User: The target is a bacterial toxin: MKYKFDYPEEKNLIIKATRGVGFEEIIEAIESGKVLDDIDHFNKRRYPNQRILIVSIKNKVYAVPYVIDKVRKVRFLKTIYPNRNLKKKYLKI

The starting antibody Fv, numbered sequentially along each chain, is: VH: EVKLVESGGGLVKPGGSLKLSCAASGFTFSLYWMSWVRQSPEKRLEWVAEVLEIDDEEYYPDTVTGRFTISRDNAKNILYLEMSSLRSEDTAMYYCTRMYETEDAIGGFDYWGQGTLVTVSA VL: DILLTQSPASLSASVGETVTITCRASENIDDNLAWYQQKQGKSPQLLVYNTDDLAEGVPSRFSGSGSDTQFSLKINTLQPEDFGTYYCQHYSLFTYTFGGGTKLEIK

Backbone model:
Amino acid sequence: MKYKFDYPEEKNLIIKATRGVGFEEIIEAIESGKVLDDIDHFNKRRYPNQRILIVSIKNKVYAVPYVIDKVRKVRFLKTIYPNRNLKKKYLKI
Amino acid sequence: EVKLVESGGGLVKPGGSLKLSCAASGFTFSLYWMSWVRQSPEKRLEWVAEVLEIDDEEYYPDTVTGRFTISRDNAKNILYLEMSSLRSEDTAMYYCTRMYETEDAIGGFDYWGQGTLVTVSA
Amino acid sequence: DILLTQSPASLSASVGETVTITCRASENIDDNLAWYQQKQGKSPQLLVYNTDDLAEGVPSRFSGSGSDTQFSLKINTLQPEDFGTYYCQHYSLFTYTFGGGTKLEIK
Repeated sequence: MKYKFDYPEEKNLIIKATRGVGFEEIIEAIESGKVLDDIDHFNKRRYPNQRILIVSIKNKVYAVPYVIDKVRKVRFLKTIYPNRNLKKKYLKI
Repeated sequence: EVKLVESGGGLVKPGGSLKLSCAASGFTFSLYWMSWVRQSPEKRLEWVAEVLEIDDEEYYPDTVTGRFTISRDNAKNILYLEMSSLRSEDTAMYYCTRMYETEDAIGGFDYWGQGTLVTVSA
Repeated sequence: DILLTQSPASLSASVGETVTITCRASENIDDNLAWYQQKQGKSPQLLVYNTDDLAEGVPSRFSGSGSDTQFSLKINTLQPEDFGTYYCQHYSLFTYTFGGGTKLEIK
């Protein structure tokens, strides 16, 4: 079953201003088949129910932590951050 | 020119609380991920907290999770560490650190303050 | 849980010598390793990141090498200011672990 995406609107404005990327661009990339992987969150103690989408946009790779809300049937995107080690791993640059 | 100046260390009893501050200057604070790293009397280094450029994106090791809270005030260029339920093993020099920034990712801690000493003793 | 084991724990050398310090990871960490120098009474300073990239202002007599689980810091032609303690450190997705340190003393 394919869930829709949701995200924090106020955080999106901050991320656009400071990181140059927004959740809308991430969602477009996911829907265009630019998901490189879907992995467990590295900090399971603090974030036990989160997974991380690895998303490619142009020549950048972003880690996108998310949770599945089964009641609302959404994948709720929590944040967006770049990661050099994932870029190196997935894009062979 | 990059300067990080920690303050707020001192002597505290086990179970006590303390709040550390780090004043940052010489760079655009709001663009950098910031961390706290401590050094024990035995000279062991341990990372204890990180906050991204957004205040609610915080990360901790298991050793301090639930007891320490990192935060930042981007308007004042101040990084904070709130410590509670302090134990004798929390005795250390606490350093404010800046993450090395690159276009794609962050690796390493490129600037460190001079540290502020926290002593947890009965 | 990644452990970093540094060798040797301490080392004596003379000015002008070349030394190599090693760091072994308990599992593959790719090239996600940094080196720091800490002089007596000072805070640590970044020397090398991503295994072999020199930090700004670091003299070229320092070099890092290695991959996966075996890493080295080489210091060519030791200078008086190079004595102190050296730490390796790995990083991955908000996980940072330091080695136990290598103390470099003047002979």

Advisor: Every structure and binding outcome here comes from computation, not experiment.

User: What happens with heavy-chain Glu53→Arg and light-chain Phe94→Leu?

Advisor: The starting design has no reliable pose, so neither old residue has known contacts. Predicted affinity decreases. The variant cannot be placed reliably either, so no contact explains this, and the starting design is the current lead.

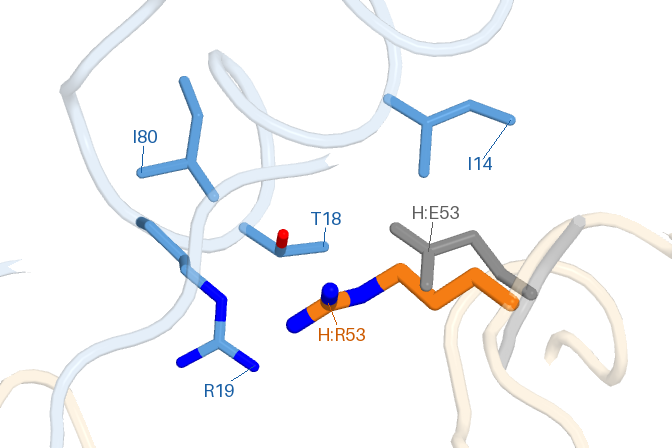
Heavy-chain Glu53→Arg, overlaid near toxin Ile14, Thr18, Arg19 and Ile80, with the old side chain gray, the new one orange and the toxin blue. Each close-up shows one of several predicted models, with close polar atoms joined by dashes; only those that persist from model to model count as bonds in the text.

User: And heavy-chain Glu101→Met with light-chain Ala55→Glu?

Advisor: Again, the old contacts are unknown. The pair is computed to be strongly favorable and becomes the current lead. A credible pose emerges, with the methionine grazing toxin Arg19 and Pro82 and the new glutamate making no stable contact. Such slight contacts do not explain the gain.

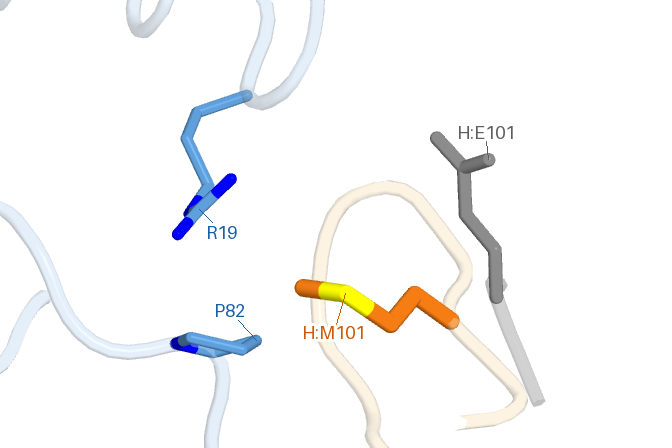
Heavy-chain Glu101→Met, overlaid near toxin Arg19 and Pro82.

User: What about light-chain Asn32→Ser and Phe94→Ile?

Advisor: The asparagine hydrogen-bonds to toxin Asn85, and the phenylalanine lies against toxin His41 and Tyr81. These swaps are computed to be unfavorable and are dropped. Serine keeps the hydrogen bond, but isoleucine reaches only Tyr81, perhaps because it lacks the ring's broad face.

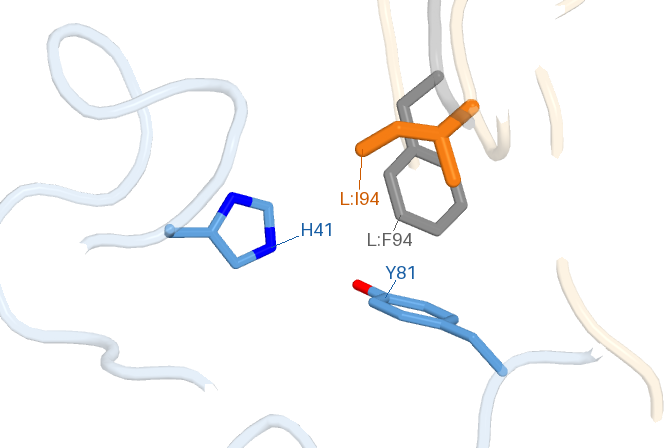
Light-chain Phe94→Ile beside toxin His41 and Tyr81.

User: How do heavy-chain Glu53→Ser and Met101→Arg fare?

Advisor: The glutamate rests on toxin Ile14 and forms a salt bridge with toxin Arg19, which the methionine brushes. Predicted affinity decreases sharply, so the current lead stays. No reliable pose remains. Removing an acid and adding a positive charge near Arg19 could both hurt.

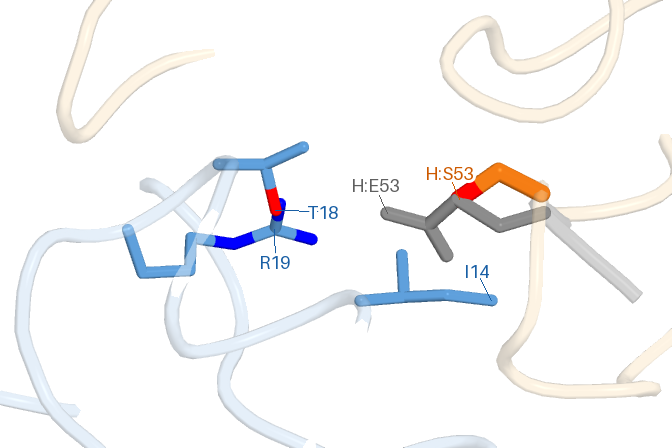
Heavy-chain Glu53→Ser, overlaid near toxin Ile14, Thr18 and Arg19.

User: Next is heavy-chain Asp104→Tyr with light-chain Leu93→Lys.

Advisor: The aspartate's backbone hydrogen-bonds to that of toxin Asn83 and Arg84, while the leucine nestles against toxin Phe42 and Tyr81. The combination is computed to be highly unfavorable and is discarded. The pose becomes uncertain. Tyrosine may disturb the backbone pairing, and lysine's charge probably suits the aromatic patch poorly.

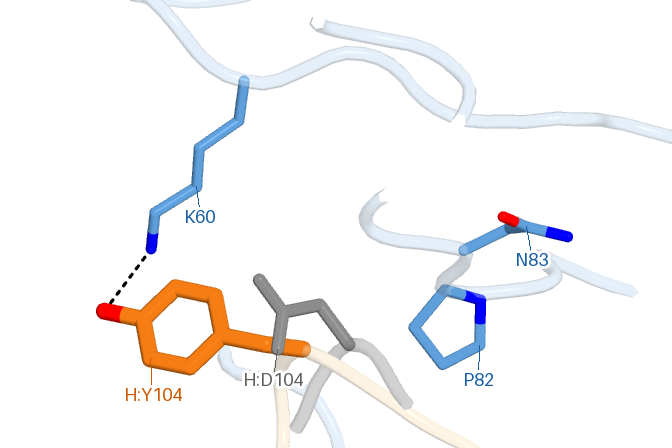
Heavy-chain Asp104→Tyr beside toxin Lys60, Pro82 and Asn83.

User: What comes of heavy-chain Leu31→Tyr and light-chain Asn32→Glu?

Advisor: The leucine touches toxin Thr18, and the asparagine bonds to toxin Asn85. Predicted affinity increases, and both swaps enter the current lead. Tyrosine covers toxin Ala17 as well as Thr18. Glutamate hydrogen-bonds to toxin Asn83, while light-chain Asp31 takes over Asn85. Wider helix coverage and the rearranged bonds may both contribute.

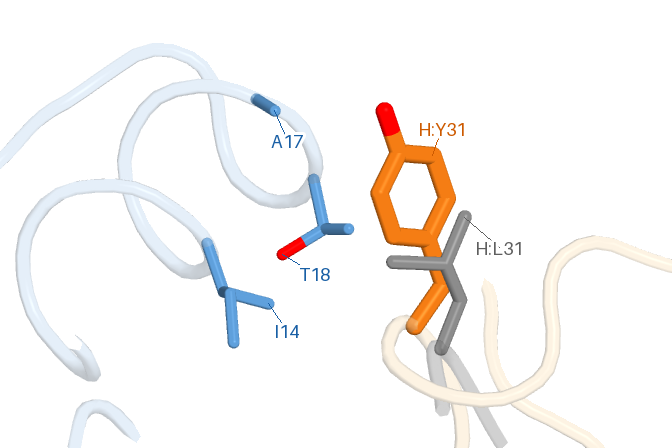
Heavy-chain Leu31→Tyr beside toxin Ile14, Ala17 and Thr18.

User: And heavy-chain Ile54→His with light-chain Leu93→Lys?

Advisor: The isoleucine contacts toxin Glu10 and Lys11. The leucine now sits among toxin His41, Phe42, Ile52, Pro65 and Tyr81, with a backbone hydrogen bond to His41. This round brings a large decrease in predicted affinity and is set aside. Histidine keeps the isoleucine's partners, but lysine retains only Phe42, which suggests that this largely hydrophobic pocket resists a charge.

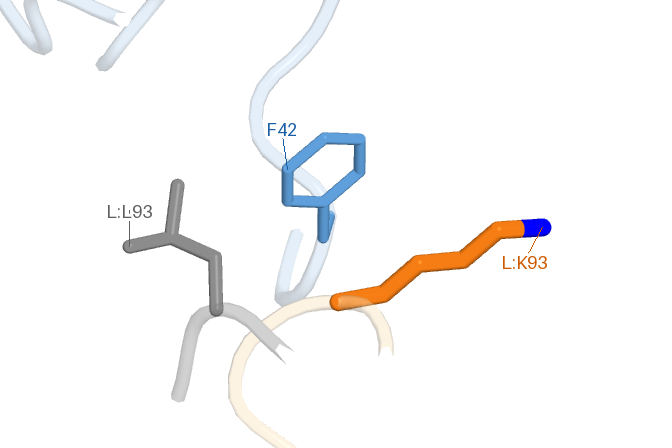
Light-chain Leu93→Lys, overlaid near toxin Phe42.

User: What do heavy-chain Tyr31→Met and light-chain Phe94→Leu do?

Advisor: The tyrosine covers toxin Ala17 and Thr18. In the current lead, the phenylalanine leans on toxin Tyr47 and Gln50, with a backbone hydrogen bond to Tyr47. Predicted affinity decreases steeply, and neither swap is kept. Methionine loses Ala17, and leucine only skims toxin His41 and Tyr81. Both sites seem to prefer a flat ring.

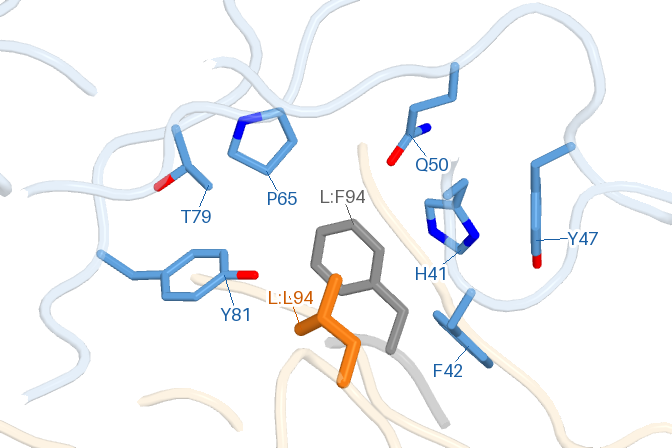
Light-chain Phe94→Leu amid toxin His41, Phe42, Tyr47, Gln50, Pro65, Thr79 and Tyr81.

User: How about light-chain Asp31→Ser and Ser92→Ile?

Advisor: The aspartate forms a salt bridge with toxin Arg84 and a hydrogen bond with toxin Asn85, while Ser92 lightly touches toxin Phe42 and Tyr81. The pair is computed to be very unfavorable, leaving the current lead in place. The new serine keeps Asn85 but loses the salt bridge, a plausible cost. Isoleucine settles on Phe42, yet its bulk may displace light-chain Leu93, which loses toxin Ile52.

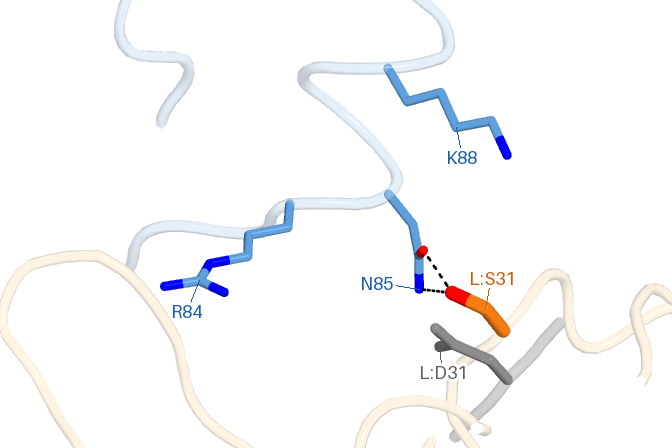
Light-chain Asp31→Ser beside toxin Arg84, Asn85 and Lys88.

User: What follows from light-chain Asn50→Trp and Leu93→Val?

Advisor: The asparagine lies against toxin Arg84, and the leucine fills the pocket around toxin Phe42, Ile52 and Tyr81. Predicted affinity decreases, so both are dropped. Tryptophan still meets Arg84, but valine touches only Tyr81. Being hydrophobic is apparently not enough here without leucine's reach.

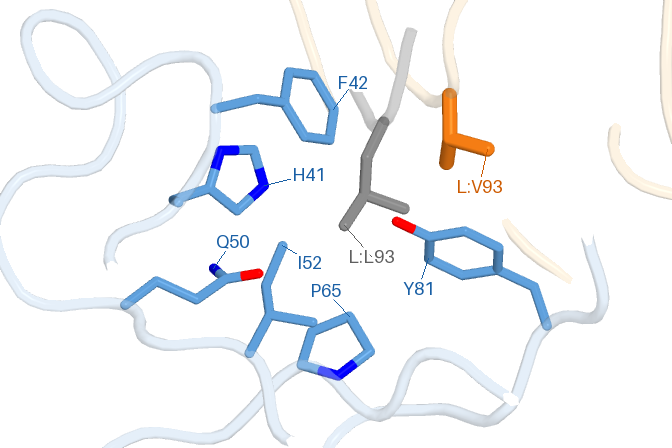
Light-chain Leu93→Val amid toxin His41, Phe42, Gln50, Ile52, Pro65 and Tyr81.

User: And heavy-chain Glu53→Asp with light-chain Phe94→Gln?

Advisor: The glutamate contacts toxin Ile14 and Arg19, and the phenylalanine toxin Tyr47 and Gln50. Together the swaps are computed to be unfavorable, and the current lead stands. Aspartate preserves the Arg19 salt bridge and the Ile14 contact, whereas glutamine merely grazes toxin His41. That makes the lost ring the likelier cause, though this round does not isolate it.

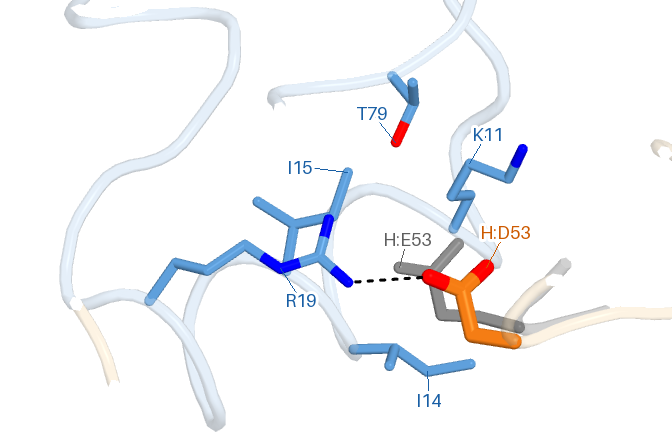
Heavy-chain Glu53→Asp beside toxin Lys11, Ile14, Ile15, Arg19 and Thr79.

User: What about heavy-chain Glu57→Gly and light-chain Asp52→Gly?

Advisor: The glutamate rests against toxin Lys78 in a salt bridge, and the aspartate brushes toxin Arg84. Predicted affinity is essentially unchanged, and the current lead is retained. The heavy-chain glycine hardly reaches Lys78, and the light-chain one has no lasting contact. However, heavy-chain Asp56 gains a backbone hydrogen bond to Lys78 and heavy-chain Tyr59 meets toxin Gln50, possibly offsetting the losses.

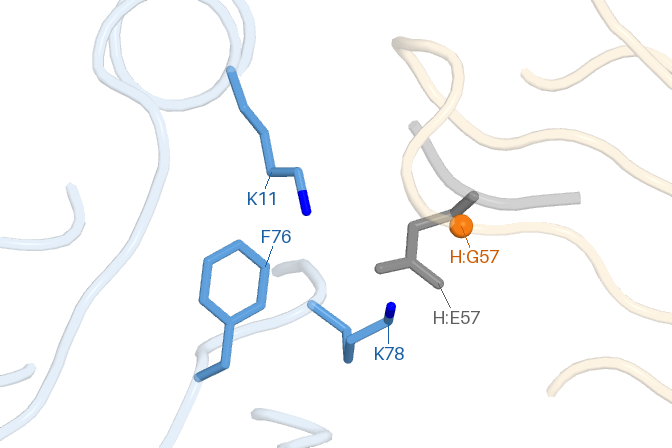
Heavy-chain Glu57→Gly beside toxin Lys11, Phe76 and Lys78.

User: And heavy-chain Glu57→Ser alone?

Advisor: This replaces the same partner of toxin Lys78. The swap is computed to be favorable and joins the current lead. Serine still touches Lys78, without the salt bridge. Heavy-chain Glu53, Asp56 and Tyr59 gain contact with toxin Ile15, Phe76 and Gln50, respectively. A small side chain may let the loop sit closer while keeping contact that glycine mostly loses.

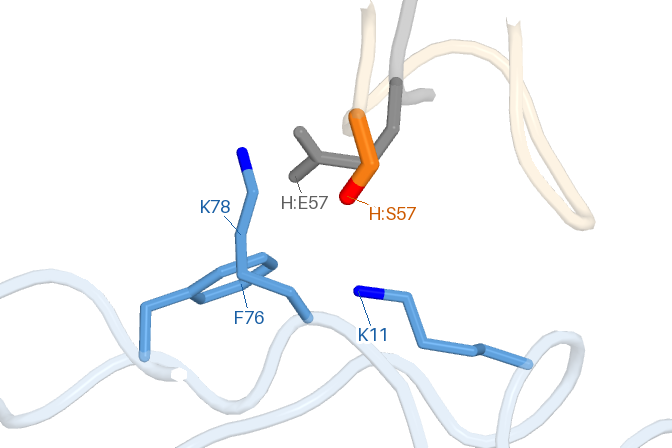
Heavy-chain Glu57→Ser beside toxin Lys11, Phe76 and Lys78.

User: How do heavy-chain Leu52→Gln and light-chain Ser92→Met fare?

Advisor: The leucine sits on toxin Thr79, and the serine skims toxin Phe42 and Tyr81. Predicted affinity decreases, and neither is adopted. Glutamine keeps Thr79 and adds a hydrogen bond to toxin Lys11, while methionine only brushes Tyr81. Heavy-chain Tyr31, Trp33 and Glu53 lose toxin Ala17, Pro82 and Ile15, respectively, so the lost packing may outweigh the new bond.

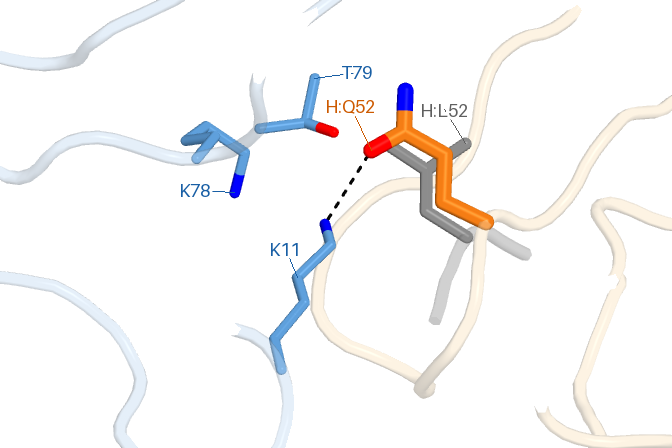
Heavy-chain Leu52→Gln beside toxin Lys11, Lys78 and Thr79.

User: What happens with heavy-chain Ile54→Leu and light-chain Asp30→Tyr?

Advisor: The isoleucine touches toxin Pro8, Glu10 and Lys11, and the aspartate grazes toxin Asn85. This pair is computed to be unfavorable and is left out. Leucine trades Pro8 for toxin Ile14, and tyrosine rests on Asn85. Heavy-chain Trp33 loses toxin Thr79 and Pro82, and heavy-chain Tyr31 loses toxin Ala17, suggesting that the heavy-chain loops shift to a poorer fit.

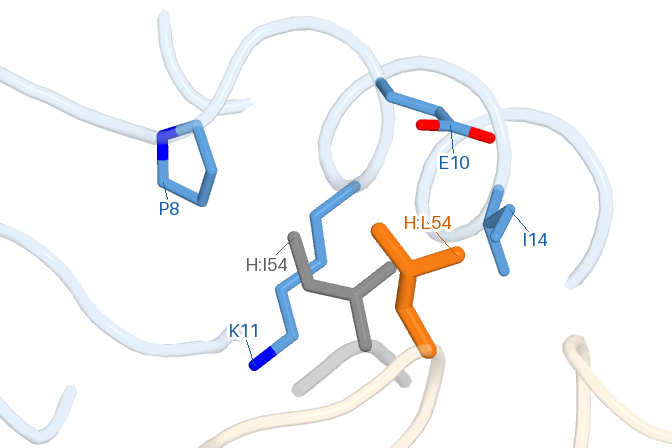
Heavy-chain Ile54→Leu beside toxin Pro8, Glu10, Lys11 and Ile14.

User: Which design is best overall?

Advisor: It carries heavy-chain Leu31→Tyr, Glu57→Ser and Glu101→Met, plus light-chain Asn32→Glu and Ala55→Glu. Its modelled interface is confident, and predicted affinity increases greatly over the start.

Its sequence is: VH: EVKLVESGGGLVKPGGSLKLSCAASGFTFSYYWMSWVRQSPEKRLEWVAEVLEIDDSEYYPDTVTGRFTISRDNAKNILYLEMSSLRSEDTAMYYCTRMYMTEDAIGGFDYWGQGTLVTVSA VL: DILLTQSPASLSASVGETVTITCRASENIDDELAWYQQKQGKSPQLLVYNTDDLEEGVPSRFSGSGSDTQFSLKINTLQPEDFGTYYCQHYSLFTYTFGGGTKLEIK

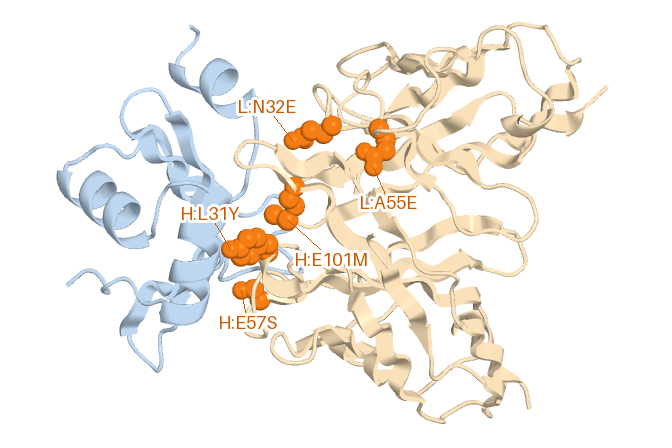
The final complex, with the toxin pale blue, the antibody pale orange and side chains that differ from the start as orange spheres.

User: So what does this toxin want from a binder?

Advisor: The predictions favor hydrophobic packing around toxin Tyr81, supplied by light-chain Leu93 and Phe94 and heavy-chain Trp33 and Ile106. Along the toxin's first helix, they favor an aromatic ring at heavy-chain 31 and isoleucine at heavy-chain 54.

They also favor acids facing the toxin's positive charges: heavy-chain Glu53 at Arg19, Asp56 at Lys11, and Glu103 and Asp104 at Lys60, with light-chain Asp31 and Asp53 at Arg84. Heavy-chain Asp104 also pairs with the toxin's backbone, and light-chain Glu32 bonds to toxin Asn83. Not every salt bridge pays, since heavy-chain 57 does better as serine.

The predictions argue against lysine or valine at light-chain 93, losing the ring at light-chain 94, bulk at light-chain 92, and positive charge near toxin Arg19. Only heavy-chain Glu57→Ser appears alone, so the other preferences are inferred from paired swaps and modelled contacts.